Scientist: The target is a toxin from Rhodospirillales, possibly a single domain of it: MIYKTTRRADQDIIEIYLHGASTFGVDQAERYVEGMVAAFELLARNPQLARNRTEFDPPVRLHPYQSHMIAYVTRDDGILIIRVLHGRQAWERCLS

The starting minibinder is: MNSSSSSRERLLAKREWYIRMASALLKSFIRRFGENGKGDEEFARRVFRFADKMIKKAEKLLQ

Predicted structure:
Amino acid sequence: MIYKTTRRADQDIIEIYLHGASTFGVDQAERYVEGMVAAFELLARNPQLARNRTEFDPPVRLHPYQSHMIAYVTRDDGILIIRVLHGRQAWERCLS
Amino acid sequence: MNSSSSSRERLLAKREWYIRMASALLKSFIRRFGENGKGDEEFARRVFRFADKMIKKAEKLLQ
């Protein structure tokens, strides 16, 4: 099982890194992204770990990682990461 | 040999992802911080080191 990311998810990940690196330091930001990759791998091995949220069209699965939420969908060979959004603010904007 | 083929396919996808992420990081960093506008050379060097680390991870996945 593999994971892939959309272009928008790529931008989300880079924004998280650059913000973290400039705010908390490069070492902490690197560890944060490395942990996020481990979470992607866990989700690829367990595609149904998060509930499918049918209140969205199309439906999406949401898995928390630290202060962010990983939004993904299942595929035949794994998962596709759609977005990685800050858990509090981004949740409200994406849902409304 | 299905598990060997599946493992190689997974490693190739991971390699491609790291290369793409390193490229995206460098592009975003240059766009935001620029060569002449945000003069913290040590910060730039550390960000480039992270991009290089991702490329080296991708290279190791083929060995």

Colleague: All structures and binding effects here are computed estimates that experiments would have to confirm.

Scientist: Should V47M/K53S, in the binder's second helix, go into affinity maturation?

Colleague: No, it is predicted to undermine binding severely. In the starting binder, Val47 rests against target Tyr17, and Lys53 forms salt bridges with target Glu30 and Glu34. The variant has no reliable docked position. A longer side chain at 47 or the lost charge could be responsible.

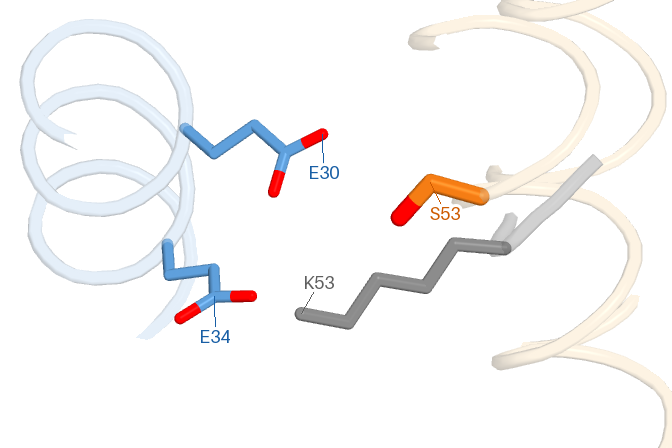
Binder swap K53S near target Glu30 and Glu34, with the old side chain gray, the new one orange and target residues blue. The close-ups each come from a single predicted structure, whose polar contacts are dashed; the text counts only contacts that most of the models share.

Scientist: Does W17F/M21L/R32K, in the first helix, compromise recognition of the target?

Colleague: No, predicted recognition improves, and this becomes the incumbent, the design that further swaps build on. Binder Phe17 gives up tryptophan's hydrogen bond to target Thr5 but keeps the packing against Tyr3, Thr5 and Val37, adding Ile13 and Phe40. Leu21, like methionine, covers target Asp10, Ile13 and Ile14, while Lys32 loses arginine's salt bridge to target Glu15. The smaller ring may fit this hydrophobic patch better, though the swaps share the credit.

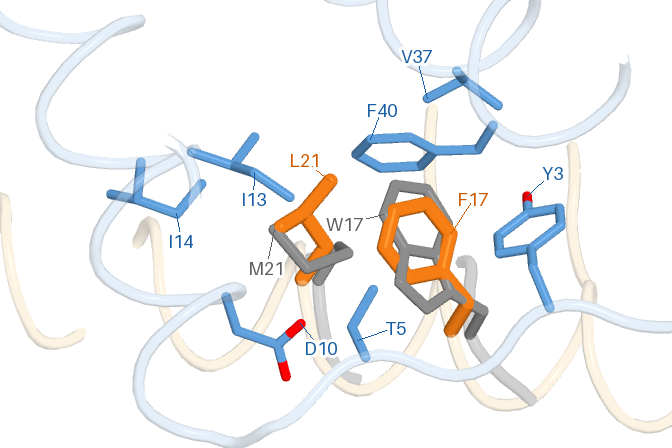
W17F/M21L with target Tyr3, Thr5, Asp10, Ile13, Ile14, Val37 and Phe40.

Scientist: Could V47F, in the second helix, boost binding?

Colleague: No, predicted binding falls sharply. The incumbent's valine touches target Tyr17 and Leu18. Phenylalanine trades Leu18 for Ile14 and adds a backbone hydrogen bond with Tyr17. Those contacts hardly explain the fall, but the ring may be too bulky here.

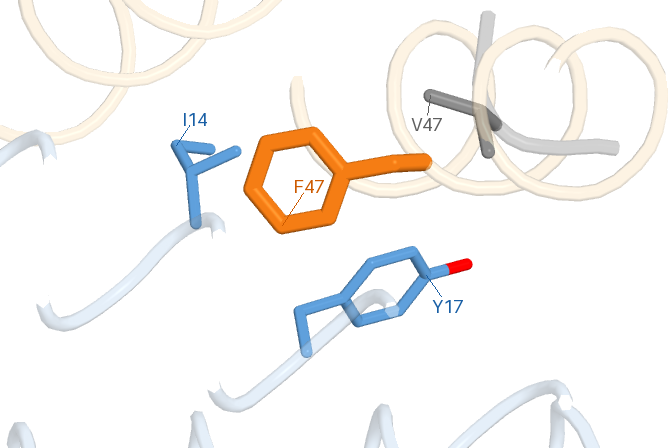
V47F with target Ile14 and Tyr17, the old binder laid onto the new pose.

Scientist: Should F17L/A24W/F43N, spanning both helices, be carried forward?

Colleague: No, binding is expected to suffer badly, and no dependable complex emerges. The binder loses aromatic rings at 17 and at 43, which lay against target Ala21, Ser22 and Val26. It also gains a large tryptophan where Ala24 just grazed target Ile14. Lost packing and crowding are both plausible causes.

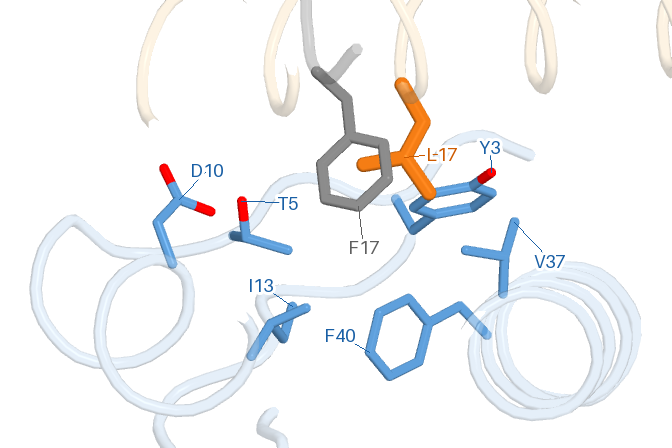
F17L with target Tyr3, Thr5, Ile13, Val37 and Phe40.

Scientist: Does S28Q/F33N/R46F compromise recognition?

Colleague: Yes, heavily, according to the prediction. In the first helix, Gln28 hydrogen-bonds to target Gln11, while Asn33 loses phenylalanine's faint contact with target Leu18. In the second, Phe46 meets target Val26 as arginine did. The binder shifts, however, separating its Leu25 from target Tyr17 and its Phe43 from target Ala21 and Ser22. That loss probably outweighs the new bond.

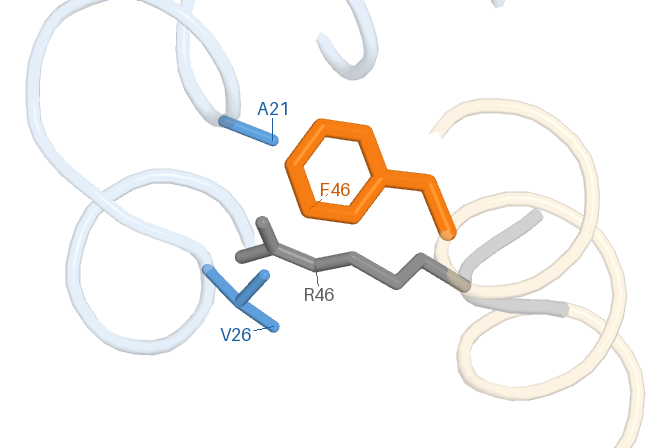
R46F with target Ala21 and Val26, the old binder laid onto the new pose.

Scientist: Could R20M/L25I/K32Y, all in the first helix, strengthen binding?

Colleague: No, modelled binding is far weaker, with no convincing placement. Methionine cannot replace binder Arg20's hydrogen bonds to target Thr5 or its salt bridge to Asp10. Isoleucine branches closer to the backbone than Leu25, which may spoil the fit against target Ile14, Tyr17 and Leu18. Binder Lys32 had little contact to lose, but no swap can be singled out.

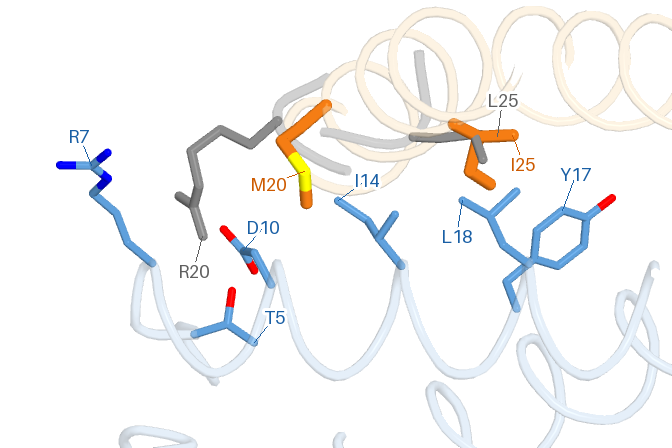
R20M/L25I with target Thr5, Asp10, Ile14, Tyr17 and Leu18.

Scientist: Does F17H/F50Y belong in affinity maturation?

Colleague: It is optional: predicted binding is about level, so the incumbent stays. Binder His17 loses target Ile13 and Val37 but hydrogen-bonds to Tyr3 and Asp10. In the second helix, Tyr50 preserves phenylalanine's packing against target Tyr17, Glu30 and Val33 and hydrogen-bonds to Glu34, as binder Tyr18 now does too. Polar gains may offset the hydrophobic losses.

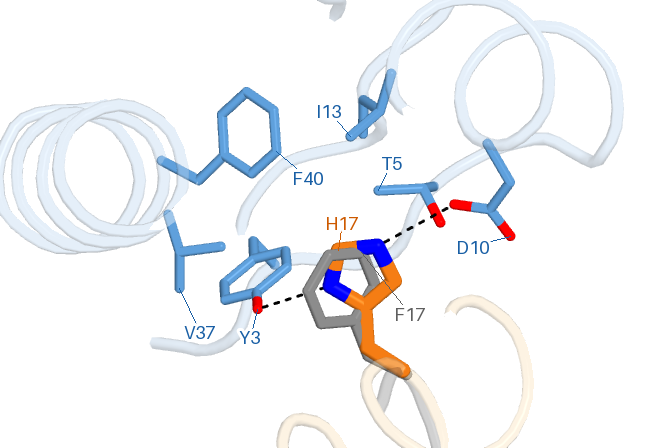
F17H with target Tyr3, Thr5, Asp10, Ile13, Val37 and Phe40.

Scientist: Does L25Y impair recognition?

Colleague: Yes, computed recognition is much poorer. Binder Leu25 nestles among target Ile14, Tyr17 and Leu18, and this swap alone leaves the docking uncertain. The site probably cannot accommodate a long, rigid ring with a polar tip.

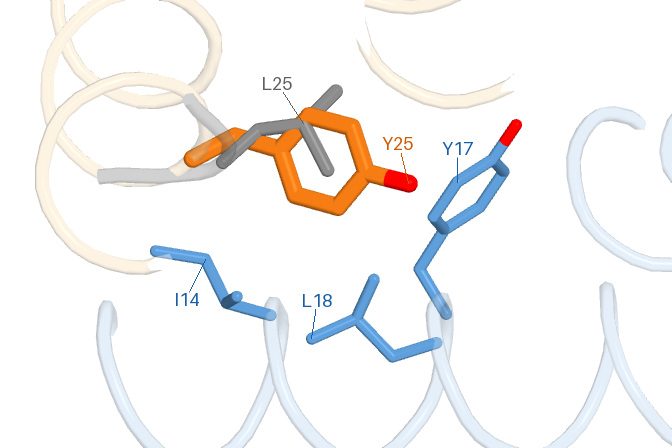
L25Y with target Ile14, Tyr17 and Leu18.

Scientist: Could R20N/A24L, a turn apart on the first helix, raise affinity?

Colleague: Yes, predicted affinity rises, making this the incumbent. Binder Asn20 only brushes target Asp10, giving up arginine's salt bridge and its bonds to Thr5. Binder Leu24, however, reaches across target Asp10, Gln11 and Ile14, where alanine made scant contact. The extra buried surface plausibly compensates, although neither swap appears alone.

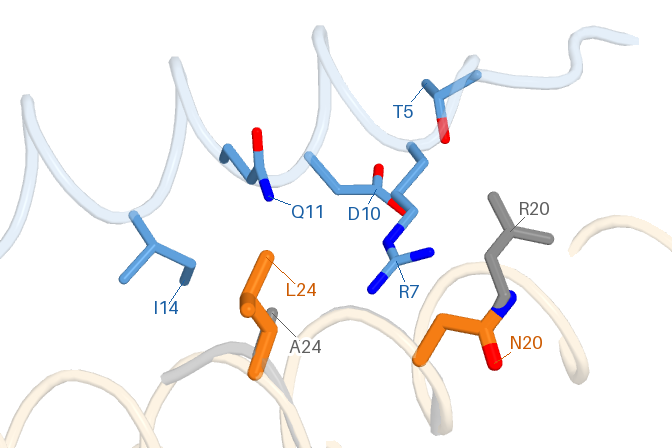
R20N/A24L with target Thr5, Arg7, Asp10, Gln11 and Ile14.

Scientist: Should F17Y/V47L/F50H go forward?

Colleague: No, it is expected to weaken binding greatly, and no trustworthy arrangement is found. Binder position 17 brings a hydroxyl to a largely hydrophobic patch, 47 grows beside target Tyr17, and 50 turns smaller and more polar near target Val33. Any of these could disturb the packing.

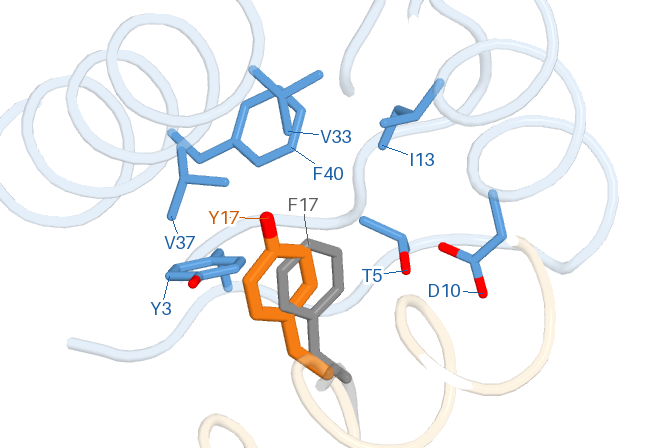
F17Y with target Tyr3, Ile13, Val37 and Phe40, the variant laid onto the earlier design's pose.

Scientist: Does E9K/L21Q/L24A, along the first helix, compromise recognition?

Colleague: Yes, predicted recognition drops steeply, leaving no clear binding position. Binder Glu9 scarcely reached target Ile2, whereas Leu21 and Leu24 covered the surface around target Ile14. Making one leucine polar and shortening the other seems the likelier cause, though the charge reversal may contribute.

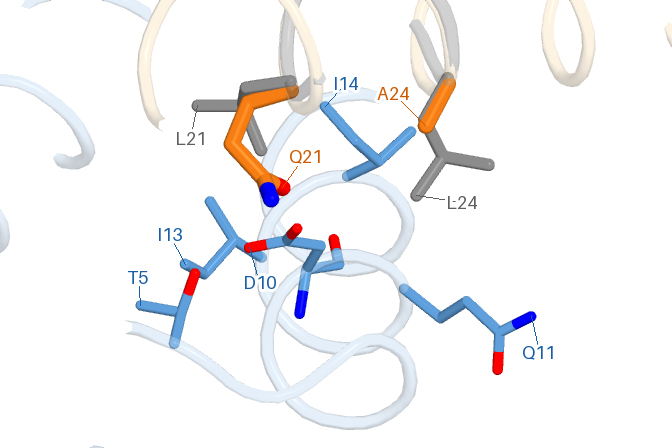
L21Q/L24A with target Asp10, Gln11, Ile13 and Ile14, the variant laid onto the earlier design's pose.

Scientist: Could F48Y, in the second helix, tighten binding?

Colleague: Yes, modelled binding improves, and the variant takes over as incumbent. Neither residue makes lasting contact with the target, so the contacts don't explain the gain. The hydroxyl might help the binder's own fold, but that is conjecture.

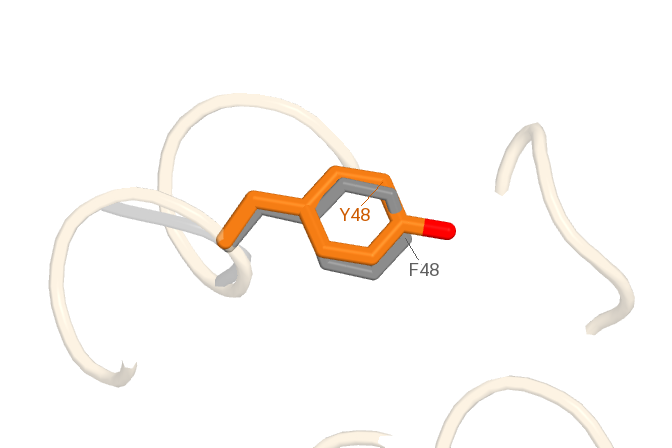
F48Y, with no target residue close enough to be drawn.

Scientist: Should F17Q enter affinity maturation?

Colleague: No, the predicted loss of binding is large. Glutamine touches and hydrogen-bonds to target Tyr3 but abandons Thr5, Ile13, Val37 and Phe40. Binder Ala13 also leaves target Ile2, and binder Arg46 loses its salt bridge to target Asp27, although binder Lys57 gains one to Glu34. Histidine was tolerated alongside F50Y, so a ring's broad packing may be what matters here.

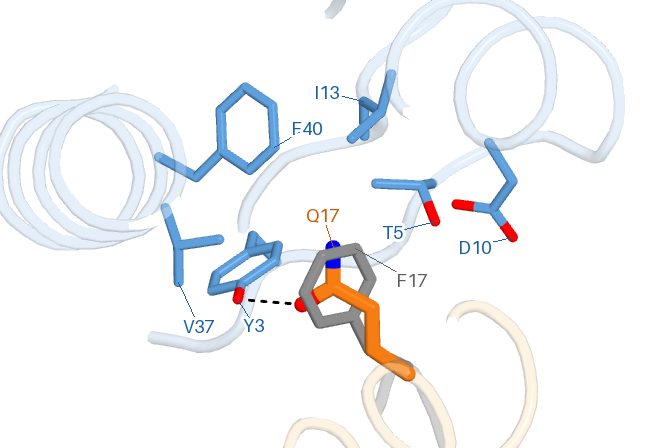
F17Q with target Tyr3, Thr5, Ile13, Val37 and Phe40.

Scientist: Does F50M/K57R, in the second helix, impair recognition?

Colleague: Yes, computed recognition is far worse. Binder Met50 retains target Tyr17 but loses Glu30 and Val33. Arg57 forms salt bridges with target Glu30 and Glu34, where lysine had no stable contact. Meanwhile, binder Val47 parts from target Tyr17, and binder Lys53 from Glu34. The new charge pairs apparently cannot make up for these losses.

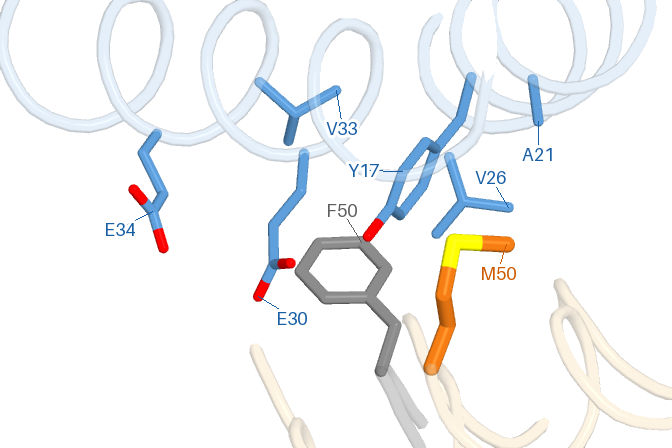
F50M with target Tyr17, Glu30, Val33 and Glu34.

Scientist: Could L21Y/F50W boost affinity?

Colleague: No, expected affinity is much lower. Binder Tyr21 keeps target Ile13 and Ile14 but exchanges Asp10 for Val33. Binder Trp50 adds target Glu34 to phenylalanine's contacts, yet binder Val47 again loses target Tyr17. The larger rings may prop the surfaces apart.

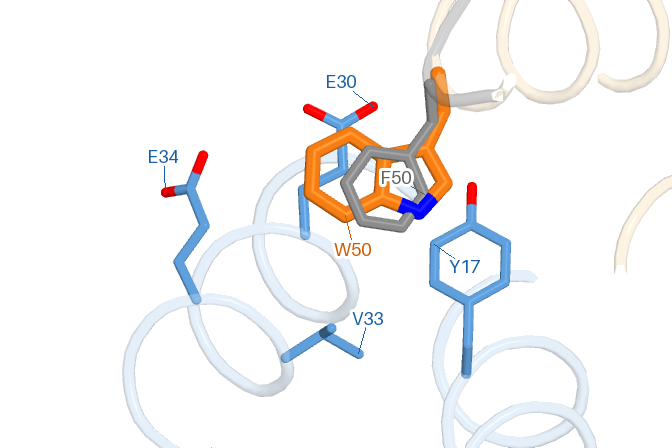
F50W with target Tyr17, Glu30, Val33 and Glu34.

Scientist: Should L21Q/S23A/S28T, in the first helix, be kept?

Colleague: No, it is predicted to weaken binding. Binder Gln21 hydrogen-bonds to target Asp10 and still lies against Ile13 and Ile14, while position 23 stays off the interface. Binder Thr28 meets target Ile14 and Leu18 more fully than serine did, and binder Lys32 pairs with Glu15, but binder Phe29 loses Leu18. Burying a polar amide may cost more than its bonds return.

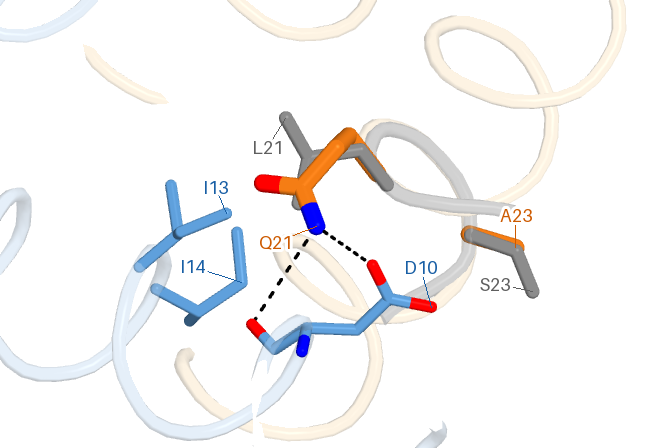
L21Q/S23A with target Asp10, Ile13 and Ile14.

Scientist: Which design comes out best overall?

Colleague: The one carrying W17F/R20N/M21L/A24L/R32K/F48Y, which has a confidently modelled interface and is predicted to bind far better than the start. Its sequence is: MNSSSSSRERLLAKREFYINLASLLLKSFIRKFGENGKGDEEFARRVYRFADKMIKKAEKLLQ

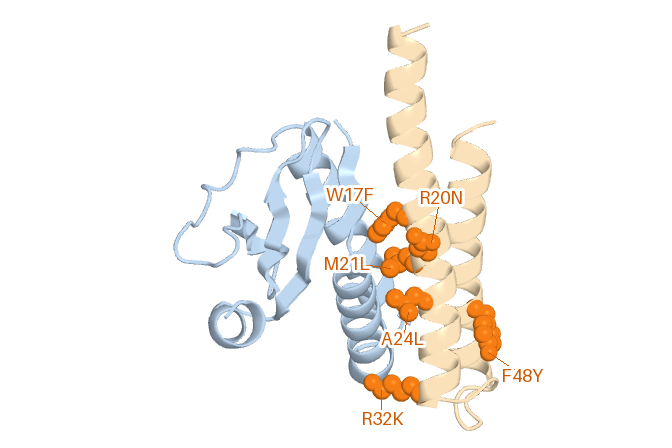
The whole final complex, with the target pale blue, the binder pale orange and side chains that differ from the start as orange spheres.

Scientist: What does this target want from a binder?

Colleague: The predictions favor closely fitted hydrophobic side chains. On the first helix, that means phenylalanine at 17 against target Tyr3, Ile13, Val37 and Phe40, and leucines at 21, 24 and 25 around target Ile14. On the second, it means Phe43 against target Ala21, Ser22 and Val26, with compact Val47 and aromatic Phe50 against target Tyr17. Tyrosine is preferred at 48, outside the interface.

Around this core, binder Lys14 pairs with target Glu41, Arg46 with Asp27, and Lys53 with Glu30 and Glu34, though their individual value is untested.

The predictions argue against tyrosine at 25, phenylalanine at 47 and glutamine at 17. Less directly, they disfavor glutamine at 21 and giving up hydrophobic packing for extra hydrogen bonds or salt bridges, a trade that at best breaks even here.